Designing a minibinder against an FAD-dependent oxidoreductase

The target is an FAD-dependent oxidoreductase from Propionibacteriaceae, possibly just one of its domains.

Target sequence: MTSKHFEAIIIGGGQAGLATAYYLLRAGVDTLVLDDQEDAGGAWRHVWPSMTLFSTAEFSSLPGKPMPAYEGFPPSDHVIDYLADYEQRYRIPVERPVHVDRVERVDGGYRLHAGDRSWTAPHVVAATGT

Starting binder: MSEKLELKKPSLPIIVFDSPEDLEAGFISINGEDYVIILDKKKRRAYLFSVKTKEMYTESMEEVLKQ

Predicted complex (target, then binder):
């Protein structure tokens, strides 16, 4: 079993996970995001096409990069494009697709498994919900 | 009455959110030290990742935000 070690691992590549990774990386923490989606955009890739944010673009921004202006409530593809650009802008390391199927306590932290792949870190943030 | 907030080590440094909407992250300075702060707004807990030592601490959200 091959494993890689990080200082922090975020499970979930949506808005919350990317914001967390942004702050950790800016603090010099060696951080990886594991996301089970094929592409950026998180949960917004699976919503009804007519569905929009409940907030304007101004109030939906992640740290460091404002969401591009949109008149009214942004549609899902506006949010998806924004999140993809955010990952590139801040060089957030994302492994995708990764479905974490087991979390194992190990000496000095945790081992996260996805099939025959694994990663270790002393700190884990699960930002995908339950 | 302490002027300074005394932070506590968590028993398990894995943070699991019920929903991504409950998570808010940022930077904060407490007692002259810098942290990445991760708030769980539903459970009303703060998790603080020391920039200097890379150690994690926890405290109630209310106590941290008084700072």
């Amino acid at each position: 079993m091959t494993s890689k070690h990080f200082e922090a691992i975020i499970i979930g590549g949506g808005q919350a996970g990317l914001a967390t990774a942004y702050y950790l990386l800016r603090a010099g923490v060696d951080t990886l995001v594991l996301d089970d989606q094929e592409d950026a955009g998180g949960a917004w890739r699976h919503v009804w096409p007519s569905m929009t944010l409940f907030s304007t673009a101004e109030f939906s921004s992640l740290p460091g990069k404002p969401m591009p202006a949109y008149e009214g409530f942004p549609p899902s593809d506006h949010v998806i494009d924004y999140l993809a650009d955010y990952e590139q802008r801040y060089r957030i390391p994302v492994e995708r697709p990764v479905h974490v199927d087991r979390v194992e306590r190990v000496d000095g932290g945790y081992r996260l498994h996805a099939g025959d792949r694994s990663w270790t870190a002393p700190h884990v943030v699960a930002a995908t919900g339950t | 009455m302490s002027e300074k907030l005394e932070l506590k080590k968590p028993s398990l440094p894995i943070i699991v959110f019920d929903s991504p909407e409950d998570l808010e992250a940022g930077f904060i300075s407490i007692n002259g030290e810098d942290y990445v702060i991760i708030l769980d707004k539903k459970k009303r807990r703060a998790y603080l990742f020391s920039v200097k030592t890379k150690e994690m601490y926890t405290e109630s959200m209310e106590e941290v935000l008084k700072q």

All structures and binding effects here are computed, not observed in experiments.

The first design puts alanine in place of the binder's Leu12, which grazes the target's Arg105 and Tyr110, and lysine in place of Phe17, which rests on the target's Val125 and pairs backbones with Ala126. The predicted verdict is a loss. Ala12 keeps its light contact, but Lys17 loses both interactions and only brushes the target's Ala16, Thr128 and Thr130. A charged side chain probably suits this nonpolar spot poorly. The starting binder remains the current lead.

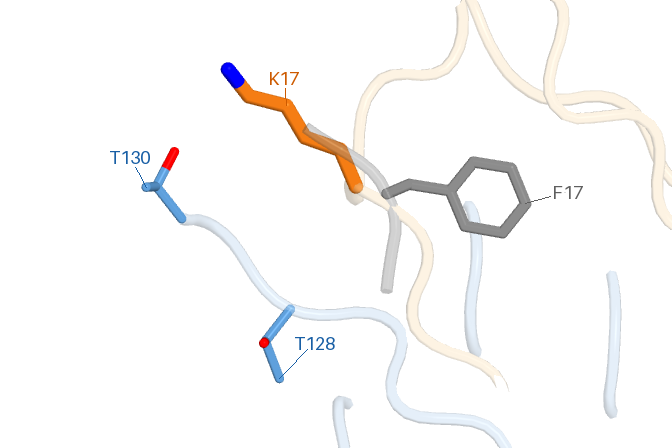
Lysine in place of Phe17 near the target's Thr128 and Thr130, with the old binder laid onto the new pose, the old side chain gray, the new one orange and target residues blue. Here and below, any dashes link polar atoms that lie close in one sampled model; the description keeps to bonds found in a majority of the models.

The next design has asparagine in place of Pro13, a loop residue against the target's Tyr110, and leucine in place of Met56, which contacts the target's His123. This variant is predicted to bind more avidly than the current lead. Leu56 stays on His123, while Asn13 adds a contact there and makes backbone hydrogen bonds to the target's Tyr110 and Val124. Removing proline frees a backbone NH, which may help extend the strand pairing, though neither edit is tested alone. Both are carried forward.

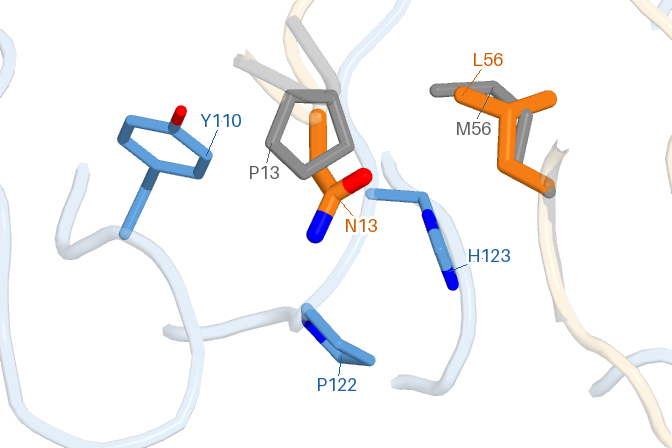
Asparagine in place of Pro13 and leucine in place of Met56, with the target's Tyr110, Pro122 and His123.

Now valine goes in place of Ile14, which lies against the target's Tyr110 and Val124, and methionine in place of Ile38, which touches the target's Thr20. The modelling suggests essentially unchanged binding. Val14 keeps both partners and Met38 also reaches the target's Val125, so the similar nonpolar side chains seem to do similar work. Neither edit is kept.

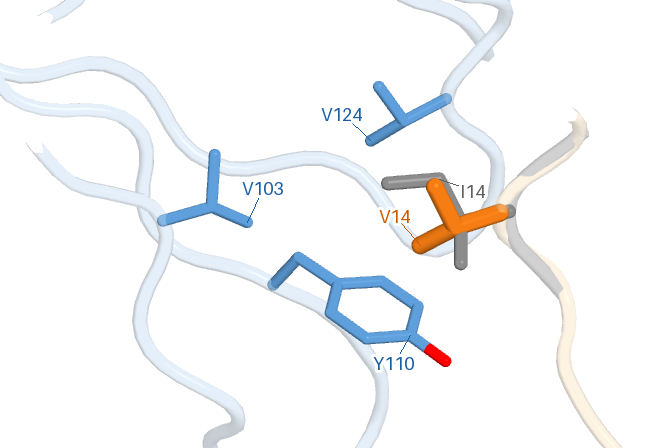
Valine in place of Ile14, with the target's Val103, Tyr110 and Val124.

Next come isoleucine in place of Leu12, at the fringe of the interface, and lysine in place of Leu23, which sits on the target's helix at Ala16. The predicted verdict is a large loss. No reliable bound structure emerges, so there are no new contacts to read. Burying a charge against the helix is a plausible cause, and the current lead stands.

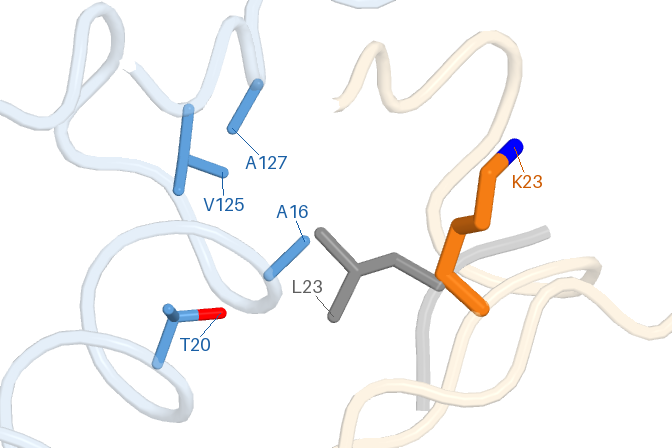
Lysine in place of Leu23, with the target's Ala16, Thr20, Val125 and Ala127.

Another design has histidine in place of Asn13, which bonds to the target's Tyr110 and Val124, valine in place of Leu23, on the target's Ala16, and arginine in place of Gly26, which skims the target's Tyr23. It is expected to bind far less avidly than the current lead and is dropped. Its placement on the target is uncertain. Valine may fall short of the helix, or the larger residues may crowd it, but the three edits cannot be separated.

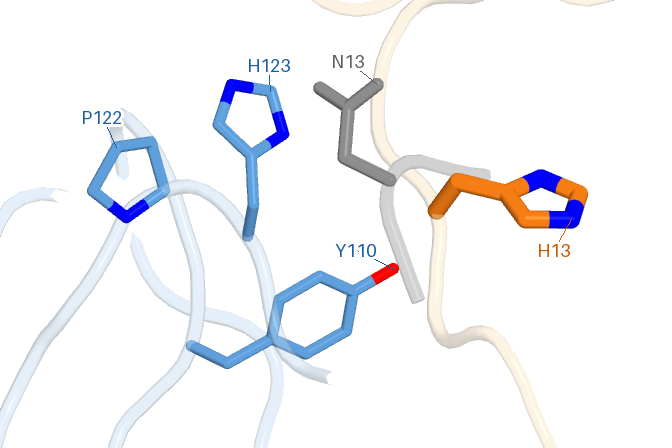
Histidine in place of Asn13, with the target's Tyr110, Pro122 and His123.

Alanine in place of the peripheral Leu12 returns, now with glycine in place of Ala25, which rests on the target's Tyr23. The calculation suggests much poorer binding, and both edits are discarded. The binder finds no dependable position. Since Ala12 held its contacts earlier, glycine is the likelier cause: it removes a nonpolar contact and may loosen the strand.

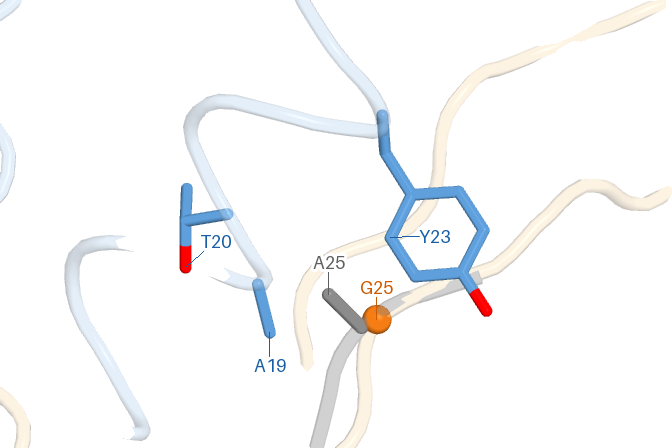
Glycine in place of Ala25, with the target's Ala19, Thr20 and Tyr23.

The following design puts alanine in place of the binder's Val16, on the target's Ala126, methionine in place of Phe27, on the target's Tyr23 and Arg26, and phenylalanine in place of Leu56, on the target's His123. The predicted verdict is a loss. Ala16 now scarcely reaches Ala126, Met27 keeps only Tyr23, and Phe56 stays on His123. Thinner packing may be responsible, and the current lead is unchanged.

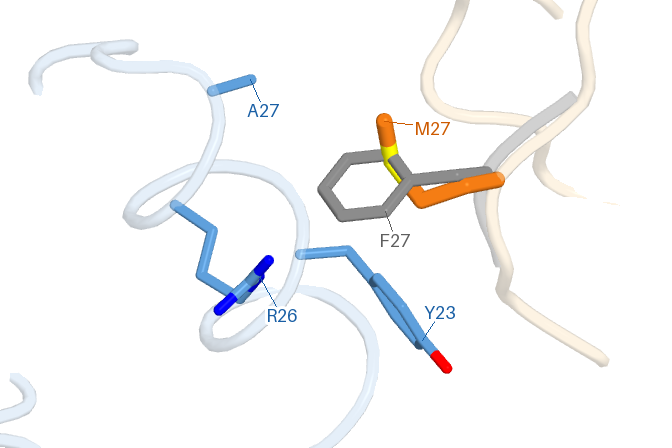
Methionine in place of Phe27, with the target's Tyr23, Arg26 and Ala27.

Then come isoleucine in place of Val16, alanine in place of Pro20 and proline in place of Ala25, where the old residues touch the target's Ala126, Thr128 and Tyr23, respectively. This variant is predicted to bind more avidly than the current lead. Ile16 stays on Ala126, while Ala20 contacts the target's Ala127 and pairs backbones with Thr128. Pro25 spreads across the target's Ala19, Thr20 and Tyr23. Fuller nonpolar packing and the added hydrogen bond could each contribute, and all three edits join the current lead.

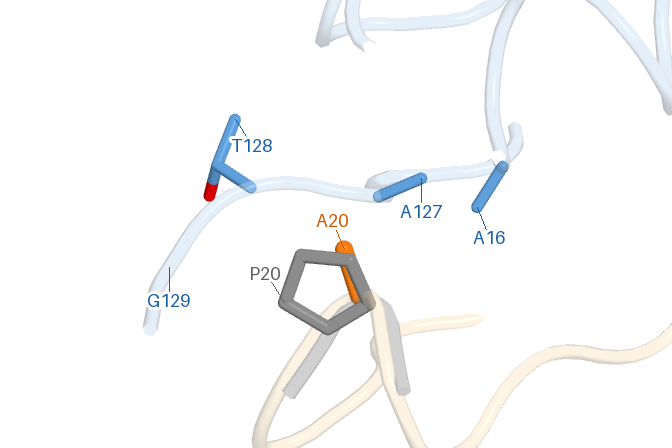
Alanine in place of Pro20, with the target's Ala16, Ala127, Thr128 and Gly129.

The next design combines valine in place of Ile14, on the target's Tyr110 and Val124, with proline in place of Ala20, on the target's Ala127 and Thr128. The modelling suggests much poorer binding, so neither is kept. Val14 holds its contacts, while Pro20 shifts to the target's Thr128 and Gly129 and loses the hydrogen bond. Proline has no NH to donate, but this need not explain so large a drop.

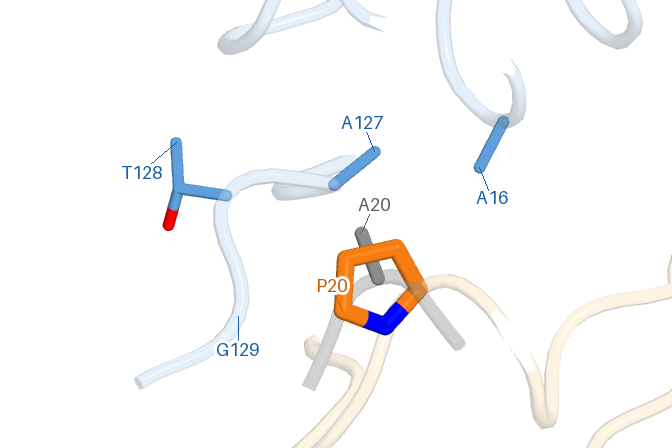
Proline in place of Ala20, with the target's Ala16, Ala127, Thr128 and Gly129.

Valine in place of Ile14 is now paired with valine in place of Ile16, which contacts the target's Ala126. The predicted verdict is a loss, and the current lead stays. Both residues keep their partners, so the contacts offer no clear explanation. Each side chain is one carbon smaller, which may loosen the fit along the strand.

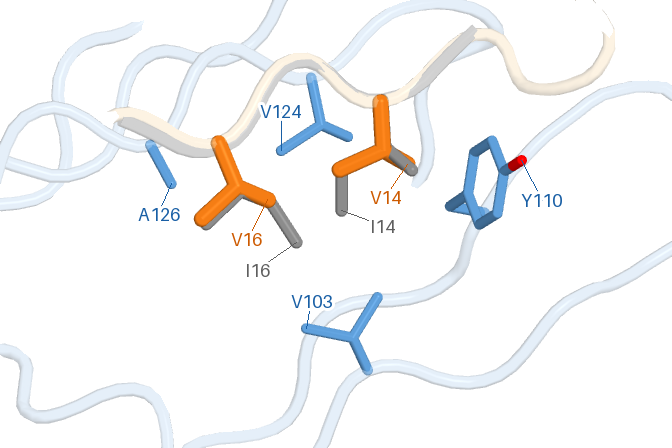
Valine in place of both Ile14 and Ile16, with the target's Val103, Tyr110, Val124 and Ala126.

Next, leucine goes in place of Lys54, which leans on the target's Val29, and threonine in place of Leu56, on the target's His123. This variant is expected to bind far less avidly than the current lead and is set aside. Leu54 only brushes the target's Ala27, Gly28 and Val29, although Thr56 still meets His123. The binder's Asn13 also loses its backbone bond to the target's Val124, suggesting that changes here can disturb the strand pairing.

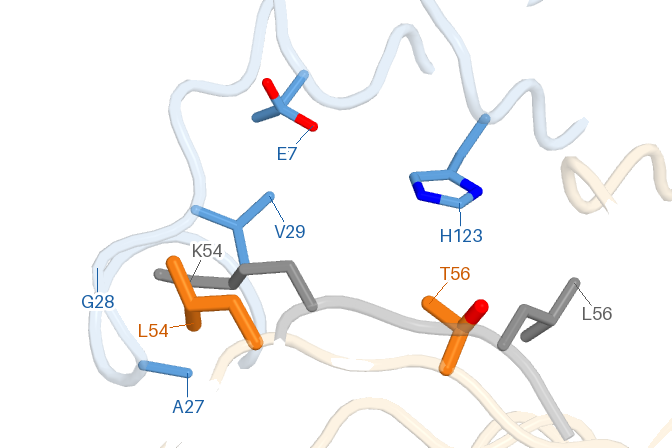
Leucine in place of Lys54 and threonine in place of Leu56, with the target's Glu7, Ala27, Gly28, Val29 and His123.

Proline in place of Ala20, the residue bonded to the target's Thr128, appears again, with leucine in place of Ile37, which has no consistent target contact. The calculation suggests roughly unchanged binding, and the current lead stays. Pro20 loses the hydrogen bond but touches both Ala127 and Thr128 of the target, while Leu37 stays out of the interface. That bond therefore looks dispensable, and the earlier drop with Pro20 probably depended on its combination with Val14.

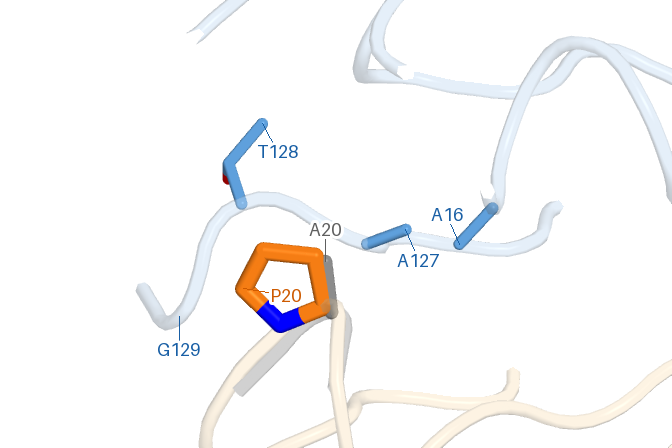
Proline in place of Ala20, beside the target's Ala16, Ala127, Thr128 and Gly129.

Another design has leucine in place of Ile14, on the target's Tyr110 and Val124, leucine in place of Pro25, on the target's Ala19, Thr20 and Tyr23, and valine in place of Ile38, also on Thr20. The predicted verdict is a large loss, and none is kept. No trustworthy complex forms in the model. All three replacements are nonpolar, so shape probably matters as well as hydrophobicity.

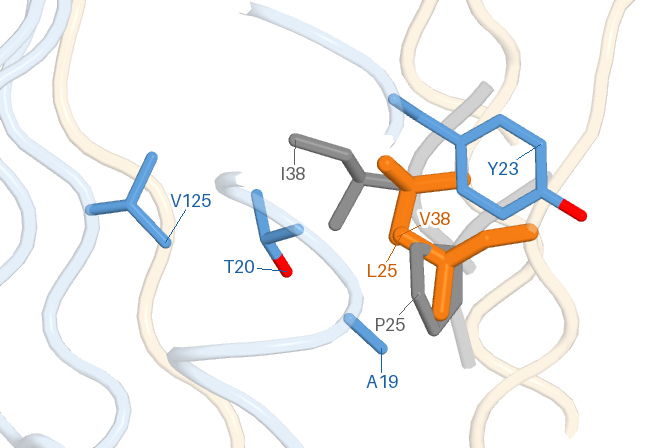
Leucine in place of Pro25 and valine in place of Ile38, with the target's Ala19, Thr20, Tyr23 and Val125.

Now tyrosine goes in place of Asn13, which contacts the target's Tyr110, His123 and Val124, and phenylalanine in place of Leu23, on the target's Ala16. This variant is predicted to bind far less avidly than the current lead and is dropped. Tyr13 retains only the backbone bond to Val124, while Phe23 still meets Ala16. Either ring may be too bulky for its site.

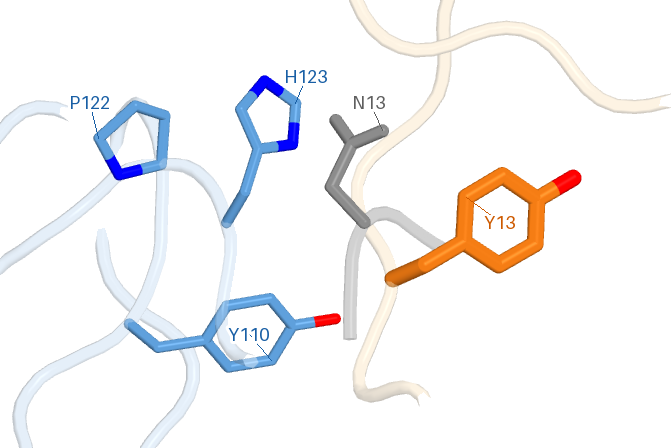
Tyrosine in place of Asn13, with the target's Tyr110, Pro122 and His123.

Tyrosine in place of Asn13 is then combined with methionine in place of Lys54, the residue on the target's Val29. The modelling suggests much poorer binding, leaving the current lead in place. The bound arrangement is too uncertain to interpret. Suspicion falls on Tyr13, shared with the previous design, but removing the charge near the target's Glu7, the lysine's salt-bridge partner in the starting binder, may also matter.

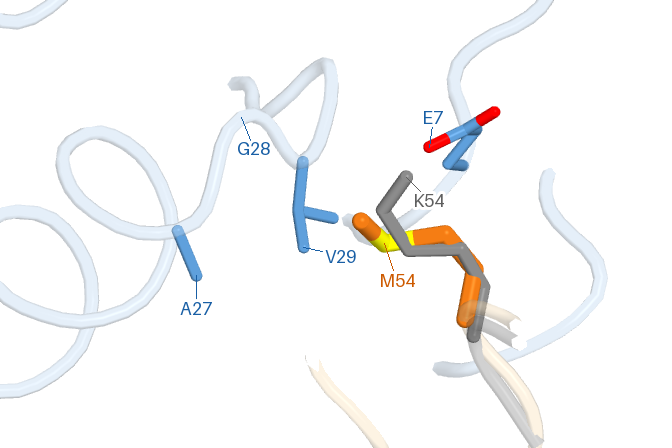
Methionine in place of Lys54, with the target's Glu7, Ala27, Gly28 and Val29.

The next design puts leucine in place of Asn13 and valine in place of Leu56, both of which touch the target's His123. The predicted verdict is a loss, and neither is kept. Both still contact His123, and Leu13 makes backbone hydrogen bonds to the target's Pro122, His123 and Val124, though no longer to Tyr110. That missing bond or the smaller Val56 may outweigh the new bonds.

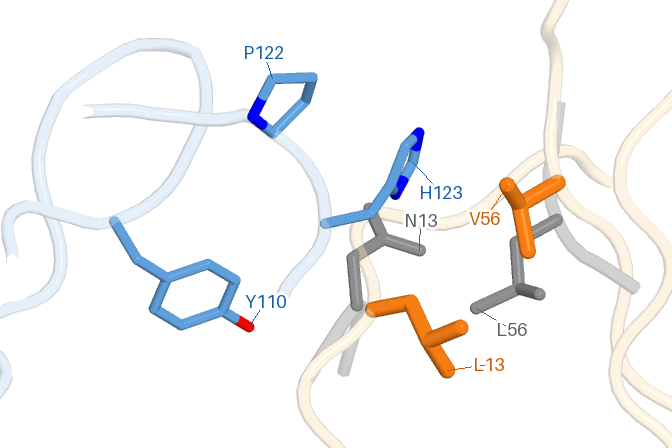
Leucine in place of Asn13 and valine in place of Leu56, with the target's Tyr110, Pro122 and His123.

The best design overall carries Asn13, Ile16, Ala20, Pro25 and Leu56. It is predicted to bind far better than the starting binder, with a confidently modelled interface.

Final binder: MSEKLELKKPSLNIIIFDSAEDLEPGFISINGEDYVIILDKKKRRAYLFSVKTKELYTESMEEVLKQ

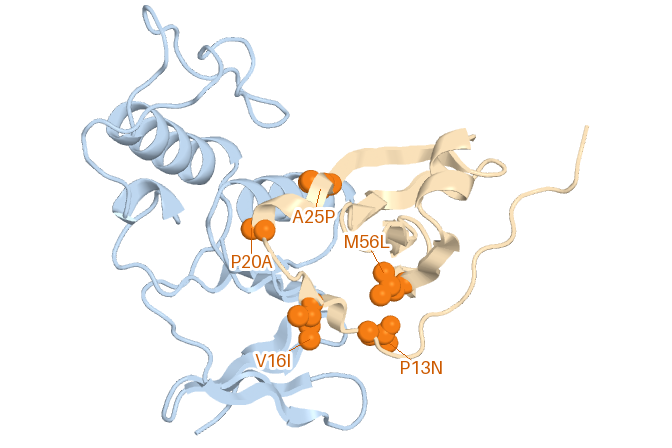
The final complex, with the target pale blue, the binder pale orange and the side chains that differ from the start shown as orange spheres.

For this target, the predictions favor a binder that pairs backbones with the target's strand at Val124 and Ala126, here through residues 13, 15 and 17. Along that stretch they favor asparagine at 13, isoleucine at 14 and 16, and phenylalanine at 17, with alanine or, in some settings, proline at 20. They also favor closely fitted nonpolar side chains on the target's helix from Ala16 to Ala27, supplied by the binder's Leu23, Pro25, Phe27, Val36, Ile38, Phe49 and Val51. The binder's Lys54 and Leu56 cover the target's Val29 and His123.

The predictions argue against lysine at 17 or 23, bulky rings at 13, glycine or leucine at 25, nonpolar replacements for Lys54, and shrinking several packing residues at once. Because every edit comes with others, these preferences are inferred from combinations.